# Substitutions in a minibinder against a STAS/SEC14 domain-containing protein

The target was a STAS/SEC14 domain-containing protein from Cytophagales.

Target sequence: MNLQAQTLLREAEQLDNRTLDDFIDQVVSLRVRRSYPQQEEALLLKRINKGLPTVQVQRLRALKQKLRQDGLTPAEHDELVRLIEKTENLTVRRLKYLTTLARLRHTTVRDLMQQLGLGTSHERLRANENKQ

Starting binder sequence: MITLDNIDPYYQKLIKEKIRKYIIAERSGDEENALAYVLVLAEIFDIFGISEDEFFDFLEGYVKYNADELL

This is the structural model for those sequences.
């Protein structure tokens, strides 16, 4: 591994886990774009569709149902809050990839979300489209 | 009409913090994060049986009258 790569690796070791995961995703995207530009959209779609682990999705669903029917214990409330925060992190990352894919397809994130079935049913998100 | 007091007190602080983040993102032109926070808030309100229409009406009103206090 040459000196430039060693320096990059040393700097990457100082990143927190979430930032490091984002950096790895960007490096993989760069490599794919360089050699396999026709596969960049497929990689973006895969990352957009990546969800929480199945166990966490099932647990989130179970906690939501229990909250609606019987209420939660304090420990279960803390668990639900942690899962909600994981969902937030996933949503932020997903929107980043949607922005990149929208740019490649010469469309908007809003239109792309509709095409992929990711939007709200009422489209009451910010009306930035009215400013374009 | 839905108010924040209609929601389980355990979640009111979490909701206020996400609304604050939404306002900051929107005012700074950070459209991606503003959208992310709205989507997450909609999911939280869905947990409590609040429809998307009710949520968006709540958010619009809450931001209008409470933004300065949250910031």
């Amino acid at each position: 591994m040459n000196l430039q790569a060693q320096t990059l690796l040393r700097e990457a070791e100082q990143l927190d886990n979430r930032t490091l995961d984002d950096f790895i995703d960007q490096v993989v995207s760069l490599r794919v774009r360089r050699s396999y530009p026709q596969q960049e959209e497929a990689l973006l779609l895969k990352r957009i569709n990546k969800g929480l682990p199945t166990v966490q999705v099932q647990r989130l669903r179970a906690l939501k149902q229990k909250l609606r029917q019987d209420g939660l214990t304090p420990a279960e409330h803390d668990e639900l809050v942690r899962l909600i925060e994981k969902t937030e992190n996933l949503t932020v990352r997903r929107l980043k990839y949607l922005t990149t894919l929208a740019r490649l397809r010469h469309t908007t994130v809003r239109d792309l979300m509709q095409q992929l079935g990711l939007g709200t049913s009422h489209e009451r998100l910010r009306a930035n489209e009215n400013k374009q | 009409m839905i108010t924040l007091d209609n929601i389980d007190p355990y979640y009111q602080k979490l909701i206020k913090e996400k609304i604050r983040k939404y306002i900051i993102a929107e005012r700074s032109g950070d459209e991606e994060n503003a959208l992310a926070y709205v989507l997450v808030l909609a999911e939280i309100f869905d947990i409590f049986g609040i429809s998307e229409d009710e949520f968006f009406d709540f958010l619009e009103g809450y931001v209008k009258y409470n933004a300065d206090e949250l910031l």

All structures and outcomes described here were computed, and none was measured experimentally.

## Step 1: A36S/E60W

In the binder, Ala36 on helix 2 rested against target Thr91 and Val92, and Glu60 on helix 3 formed a salt bridge with target Arg124. Per the model, A36S/E60W probably left recognition of the target intact. Both new residues made only glancing contacts, but binder Asp53 took up a salt bridge with Arg124, perhaps compensating. The starting design remained the parent sequence, on which the next substitutions were made.

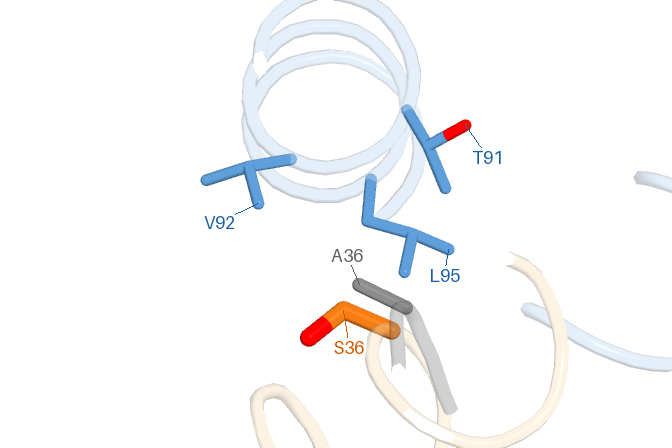
A36S beside Thr91, Val92 and Leu95, with the old side chain gray, the new one orange and target residues blue. Only one of the repeated predictions is pictured each time, with dashes for its possible hydrogen bonds; the discussion ignores those that don't recur across predictions.

## Step 2: E32G/E60D

Binder Glu32, on helix 2, hydrogen-bonded to target Thr99, while Glu60 paired with target Arg124. The E32G/E60D variant was predicted to bind better and became the parent sequence. Asp60 kept the salt bridge. Gly32 gave up the hydrogen bond, but binder Ala36, Tyr37 and Val40 gained contacts with target Leu95, Val92 and Thr91, respectively. Together, the substitutions may have let helix 2 settle closer.

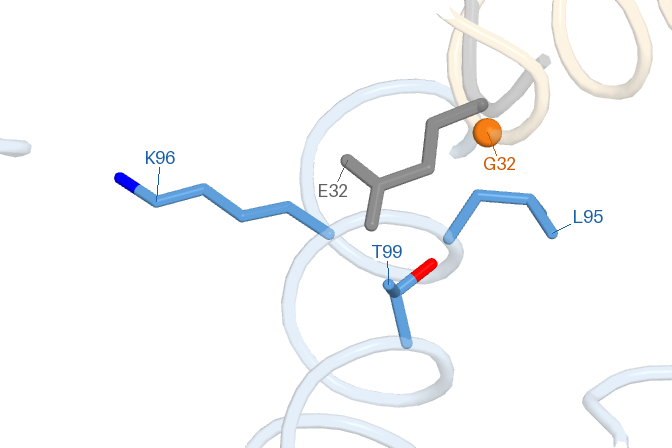
E32G near target Leu95, Lys96 and Thr99.

## Step 3: L35P

Leu35, on binder helix 2, lay against target Leu95 and Leu125. In the modelled complex, L35P was a strongly affinity-reducing change and was discarded. Proline retained only the Leu125 contact, and binder Ala36 also lost Leu95. Lacking a backbone amide hydrogen, proline probably disturbed the helix as well as removing hydrophobic surface.

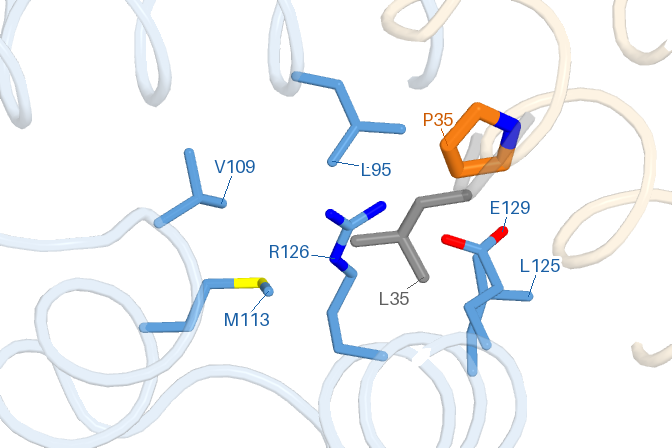
L35P among target Leu95, Val109, Met113 and Leu125.

## Step 4: D8G/I44V

Binder Asp8, in a loop, grazed target Leu67 and His77, and Ile44 on helix 2 met target Ile84. Per the model, D8G/I44V probably impaired recognition, so the parent sequence stood. Val44 still reached Ile84, whereas Gly8 had no lasting contact and binder helix 3 lost interactions with target Arg124. Either a looser loop or the smaller side chain at position 44 could have contributed.

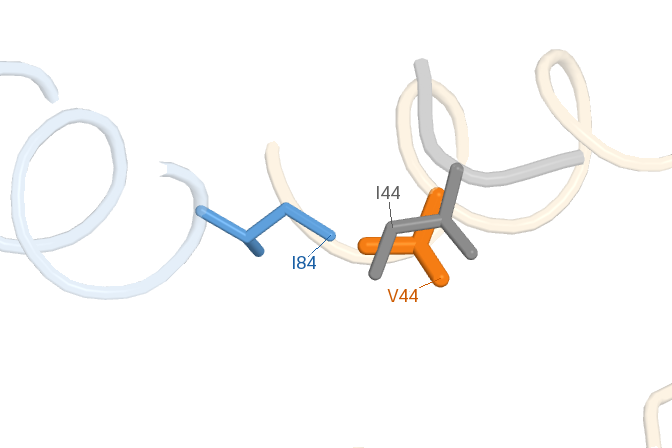
I44V beside target Ile84.

## Step 5: V40K/D53G

Binder Val40, on helix 2, sat against target Glu88 and Thr91, while Asp53 on helix 3 brushed target His122. The V40K/D53G variant was dropped, with much weaker predicted binding. Lys40 touched Glu88 without forming a salt bridge, and Gly53 had no stable partner. The binder shifted, and its Leu14 lost target Val81 and Ile84, suggesting that lysine fitted poorly in valine's space.

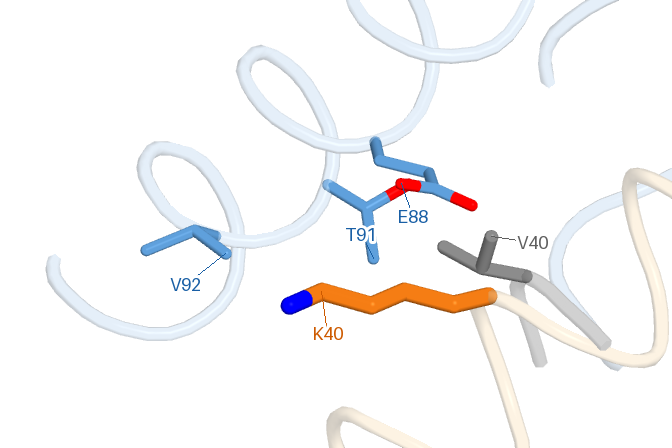
V40K near target Glu88, Thr91 and Val92.

## Step 6: K21R/E31K

Lys21, on binder helix 1, formed a salt bridge with target Glu88; Glu31 on helix 2 had no persistent target contact. For the complex, K21R/E31K was computed to be a strongly affinity-reducing change and was rejected. Arg21 preserved the bridge and Lys31 remained unengaged, so the local contacts did not explain the result, although binder Leu14 again lost its packing.

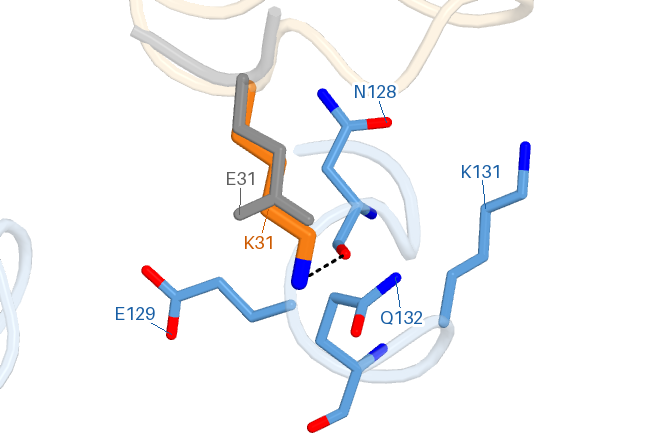
E31K with target Asn128, Glu129, Lys131 and Gln132.

## Step 7: L14K/L39M

Binder Leu14, on helix 1, covered target Val81 and Ile84, and Leu39 on helix 2 touched target Thr91. According to the model, L14K/L39M probably impaired recognition severely, and it was not retained. Lys14 gained a salt bridge with target Glu85 but lost Ile84, while Met39 added target Leu95 and Met113. Placing a charge over a hydrophobic patch plausibly cost more than these contacts returned.

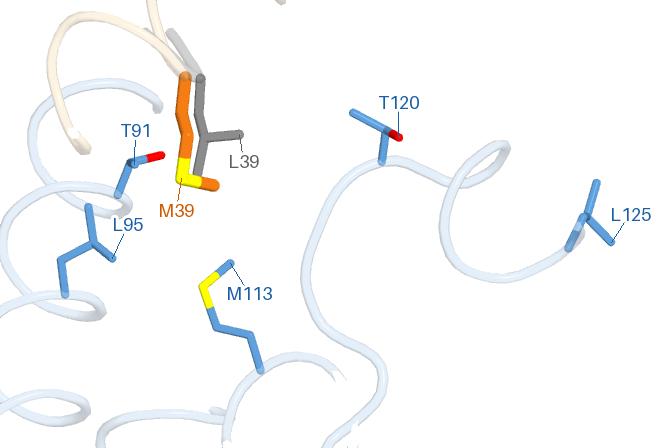
L39M among target Thr91, Leu95 and Met113.

## Step 8: Y10T/L14W

On binder helix 1, Tyr10 contacted target Pro74 and His77, and Leu14 contacted target Val81 and Ile84. The Y10T/L14W variant was predicted to bind worse and was dropped. Thr10 kept only His77. Trp14 held both of leucine's partners and hydrogen-bonded to target Glu85, yet binder Lys18, Ala36 and Tyr37 each lost a contact. The bulky indole may have propped the helices away from the target.

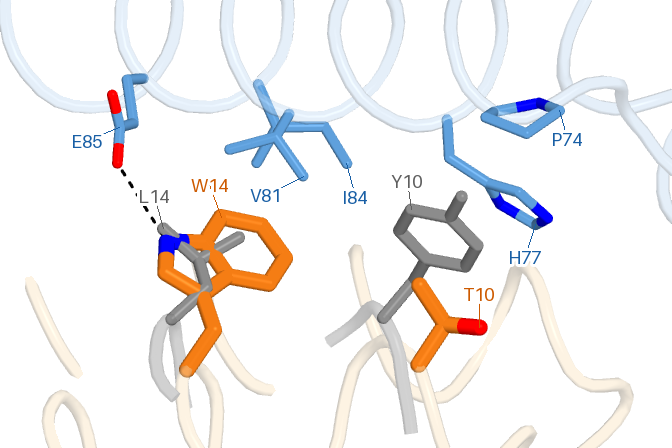
Y10T and L14W with target Pro74, His77, Val81, Ile84 and Glu85.

## Step 9: D8A

The binder's loop residue Asp8 only skimmed target Leu67 and His77. In the modelled complex, D8A was an affinity-reducing change and was set aside. Ala8 made no lasting contact, and binder Phe56 and Asp57 lost target Arg124, as in step 4. Aspartate may have stabilized the start of helix 1, although its own target contacts did not explain the effect.

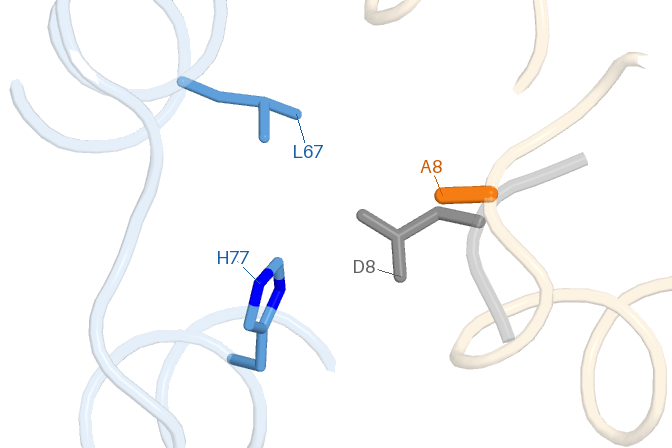
D8A near target Leu67 and His77.

## Step 10: I47K

Ile47, on binder helix 2, leaned on target Lys64 and made a backbone hydrogen bond to target Arg68. Per the model, I47K probably impaired recognition greatly, and the parent sequence was kept. The variant could not be placed reliably on the target. Repulsion from the positively charged Lys64 and Arg68 was a plausible cause.

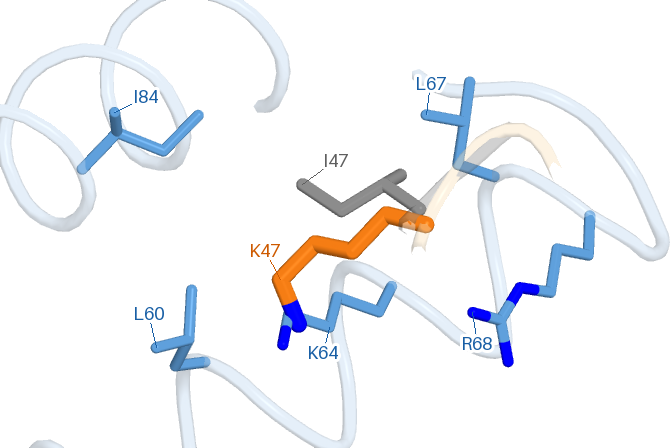
I47K superimposed on the earlier design's pose, near target Lys64, Leu67 and Arg68.

## Step 11: L39K/I47V

Binder Leu39 touched target Thr91, and Ile47 engaged target Lys64 and Arg68. The L39K/I47V variant was dropped because it was expected to bind far worse. Val47 preserved both interactions and added target Leu67, whereas Lys39 scarcely reached target Thr91 and Leu118. This pointed to the charge at position 39, though the two substitutions were not separated.

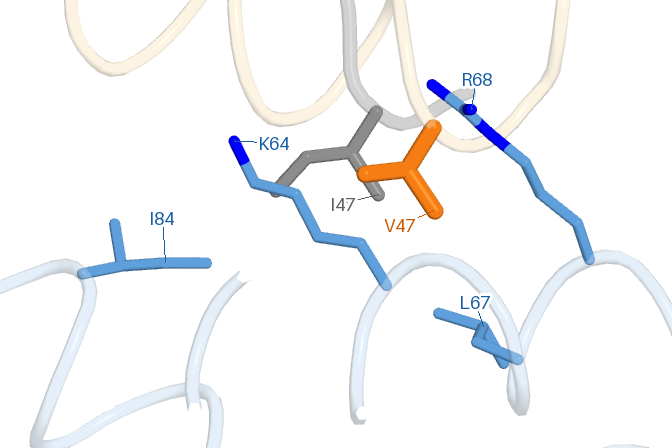
I47V with target Lys64, Leu67, Arg68 and Ile84.

## Step 12: Y11L/D60Q

Tyr11, on binder helix 1, hydrogen-bonded to target His77 and nestled against His77, Leu80 and Val81. Binder Asp60 paired with target Arg124. For the complex, Y11L/D60Q was predicted to be strongly affinity-reducing and was rejected. Leu11 made only faint contacts, and Gln60 lost the salt bridge. Since position 60 had lost that bridge without net penalty in step 1, removal of tyrosine's ring and hydroxyl seemed the likelier cause.

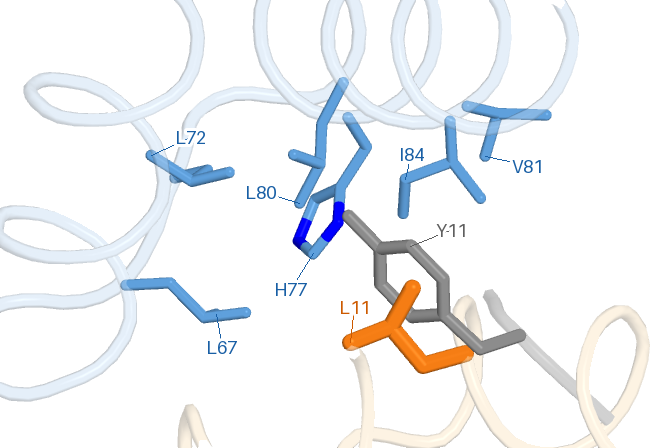
Y11L among target Leu67, His77, Leu80, Val81 and Ile84.

## Step 13: A36W/D60Q

Binder Ala36 fitted against target Thr91, Val92 and Leu95, while Asp60 bridged to target Arg124. Per the model, A36W/D60Q probably caused a large loss of recognition, and it was discarded. No dependable arrangement of the complex emerged. Tryptophan was probably too large for a site that had accommodated alanine and serine, although D60Q may have contributed.

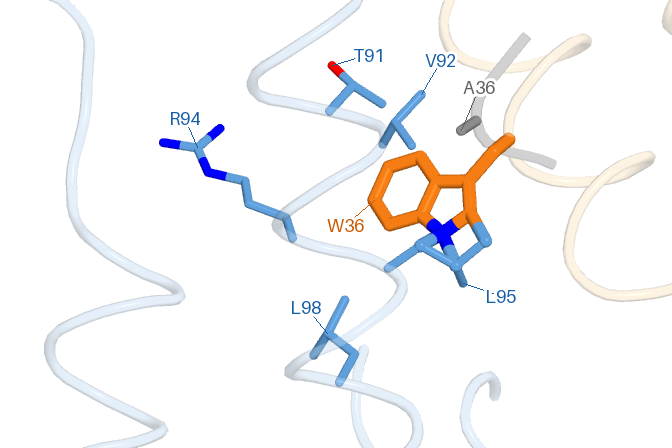
A36W near target Thr91, Val92 and Leu95.

## Step 14: G32Y/F56L

Binder Gly32 lightly touched target Leu95 and Thr99, and Phe56 on helix 3 lay across target His122, Arg124 and Leu125. The G32Y/F56L variant was predicted to bind much worse and was dropped. Tyr32 added no firm contact, Leu56 kept only Leu125, and binder Asp57 lost its salt bridge. Added bulk on helix 2 and the missing aromatic ring on helix 3 could each have mattered.

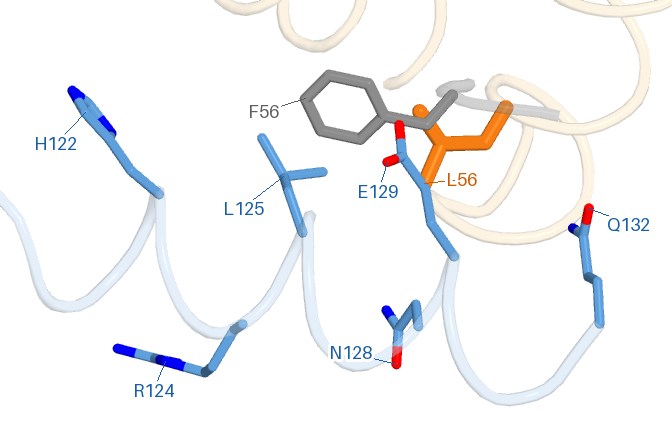
F56L beside target His122, Arg124 and Leu125.

## Step 15: L35I

Binder Leu35 contacted target Leu95 and Leu125. In the modelled complex, L35I was an affinity-enhancing change, and it entered the parent sequence. Ile35 kept Leu95 and exchanged Leu125 for target Val109 and Arg110. Binder Glu31 gained a salt bridge with Arg110, while Asp60 lost its bridge to target Arg124. Isoleucine's branching apparently suited this pocket, without the backbone disruption expected of proline.

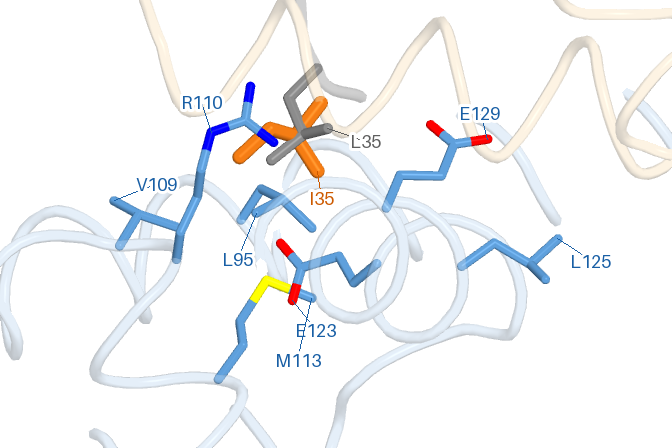
L35I among target Leu95, Val109, Arg110, Met113 and Leu125.

## Step 16: L39M

Binder Leu39 still rested on target Thr91. Per the model, L39M probably left recognition intact, and the parent sequence kept leucine. Met39 held Thr91 and also reached target Gly119, to no evident benefit. Tolerance of this similar nonpolar side chain suggested that L14K had been the liability in step 7, although the parent sequence had since changed.

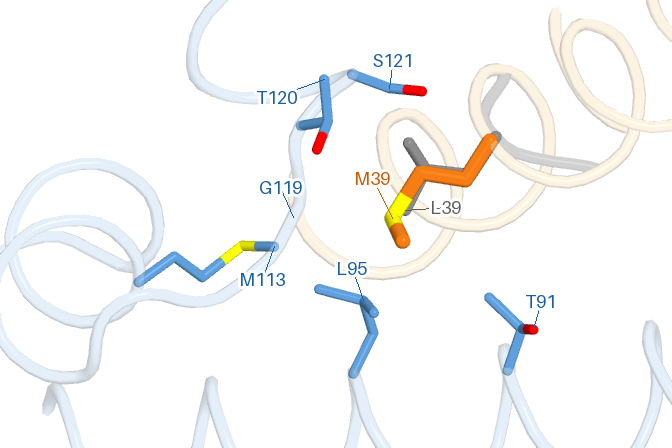
L39M near target Thr91, Leu95, Met113 and Gly119.

## Step 17: N33I/E43L

On binder helix 2, Asn33 grazed target Val92 and Glu43 formed a salt bridge with target Lys64. The N33I/E43L variant was predicted to bind better and was kept as the parent sequence. Ile33 lay against target Lys96, and Leu43 traded the bridge for packing against target Leu60 and Thr87. Binder Tyr37 also gained a hydrogen bond to target Glu88. Burying more nonpolar surface probably outweighed the lost charge pair, but neither substitution was tested alone.

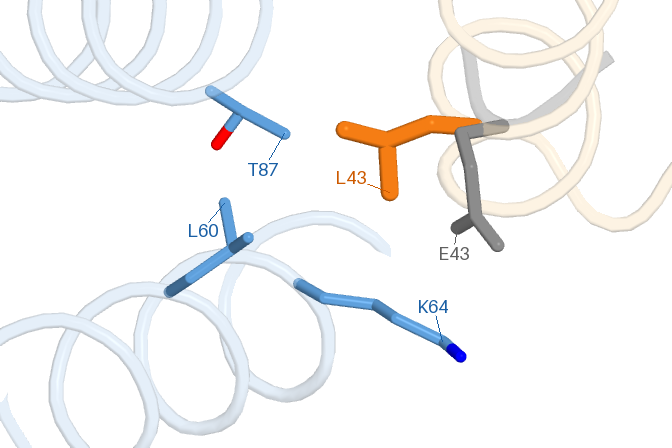
E43L with target Leu60, Lys64 and Thr87.

## Step 18: Y10L/E26Q

On binder helix 1, Tyr10 now touched target His77 and Val81 and hydrogen-bonded to target Asp78, while Glu26 had no regular target partner. For the complex, Y10L/E26Q was computed to be affinity-neutral and was not adopted. Leu10 retained only His77 and Gln26 stayed unengaged, implying that the Asp78 hydrogen bond was dispensable.

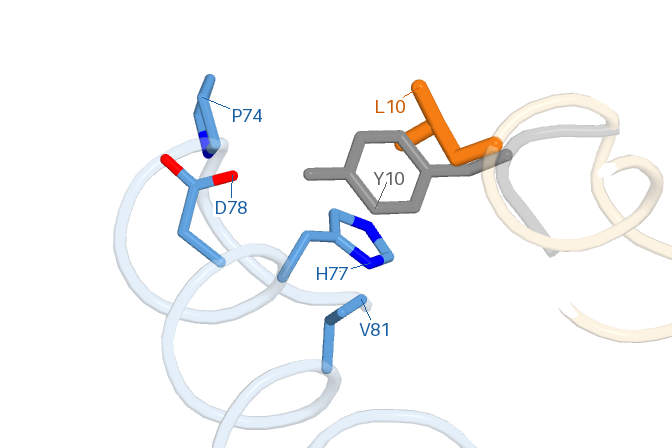
Y10L beside target Pro74, His77, Asp78 and Val81.

## Step 19: K18E/L39H

Lys18, on binder helix 1, formed a salt bridge with target Glu88, and Leu39 met target Thr91. Per the model, K18E/L39H probably impaired recognition, and it was not carried forward. Glu18 put a negative charge close to Glu88, while His39 contacted target Thr120 in place of Thr91. Both repulsion and poorer nonpolar packing were plausible causes.

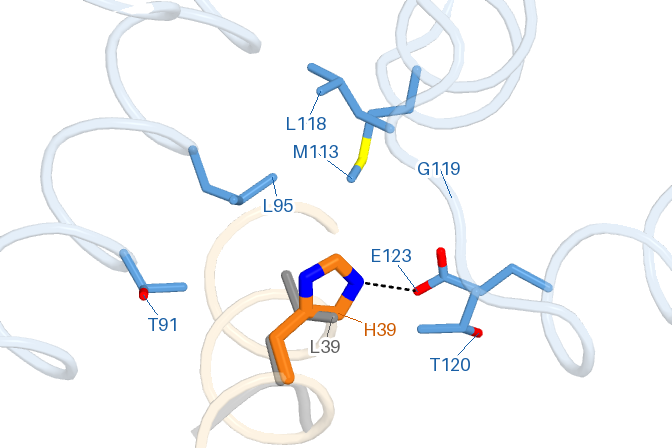
L39H near target Thr91, Leu95, Met113 and Thr120.

## The design carrying E32G/N33I/L35I/E43L/E60D

The best design combined the substitutions of steps 2, 15 and 17. Its interface was modelled with confidence, and it was predicted to bind far better than the starting design.

Final binder sequence: MITLDNIDPYYQKLIKEKIRKYIIAERSGDEGIAIAYVLVLALIFDIFGISEDEFFDFLDGYVKYNADELL

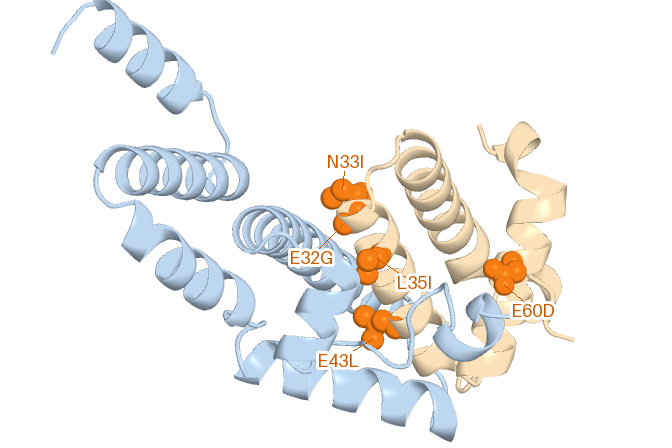
The final complex, with the target pale blue, the binder pale orange and side chains that differ from the start as orange spheres.

## What the predictions favored

On binder helix 1, the predictions favored tyrosine at position 11 and leucine at 14, covering the target surface from His77 to Ile84, with lysines at 18 and 21 facing target Glu88. Position 10 was more tolerant. Aspartate was preferred at loop position 8 despite its sparse contacts.

Binder helix 2 carried much of the interface. It did best with small residues at 32 and 36, isoleucine at 35 against target Leu95 and Val109, and nonpolar side chains at 33, 39, 40, 43, 44 and 47. Its Glu31 and Tyr37 supplied polar links to target Arg110 and Glu88. On helix 3, aromatic Phe56 lay against the target loop bearing His122 and Arg126, whereas a salt bridge from position 60 appeared optional.

The predictions disfavored proline at binder position 35 and lysine at 47. With less certainty, because the substitutions came in pairs, they also argued against lysine at 14, 39 or 40, bulky rings at 14, 32 or 36, charge reversal at 18 or 31, and loss of the aromatic rings at 11 or 56.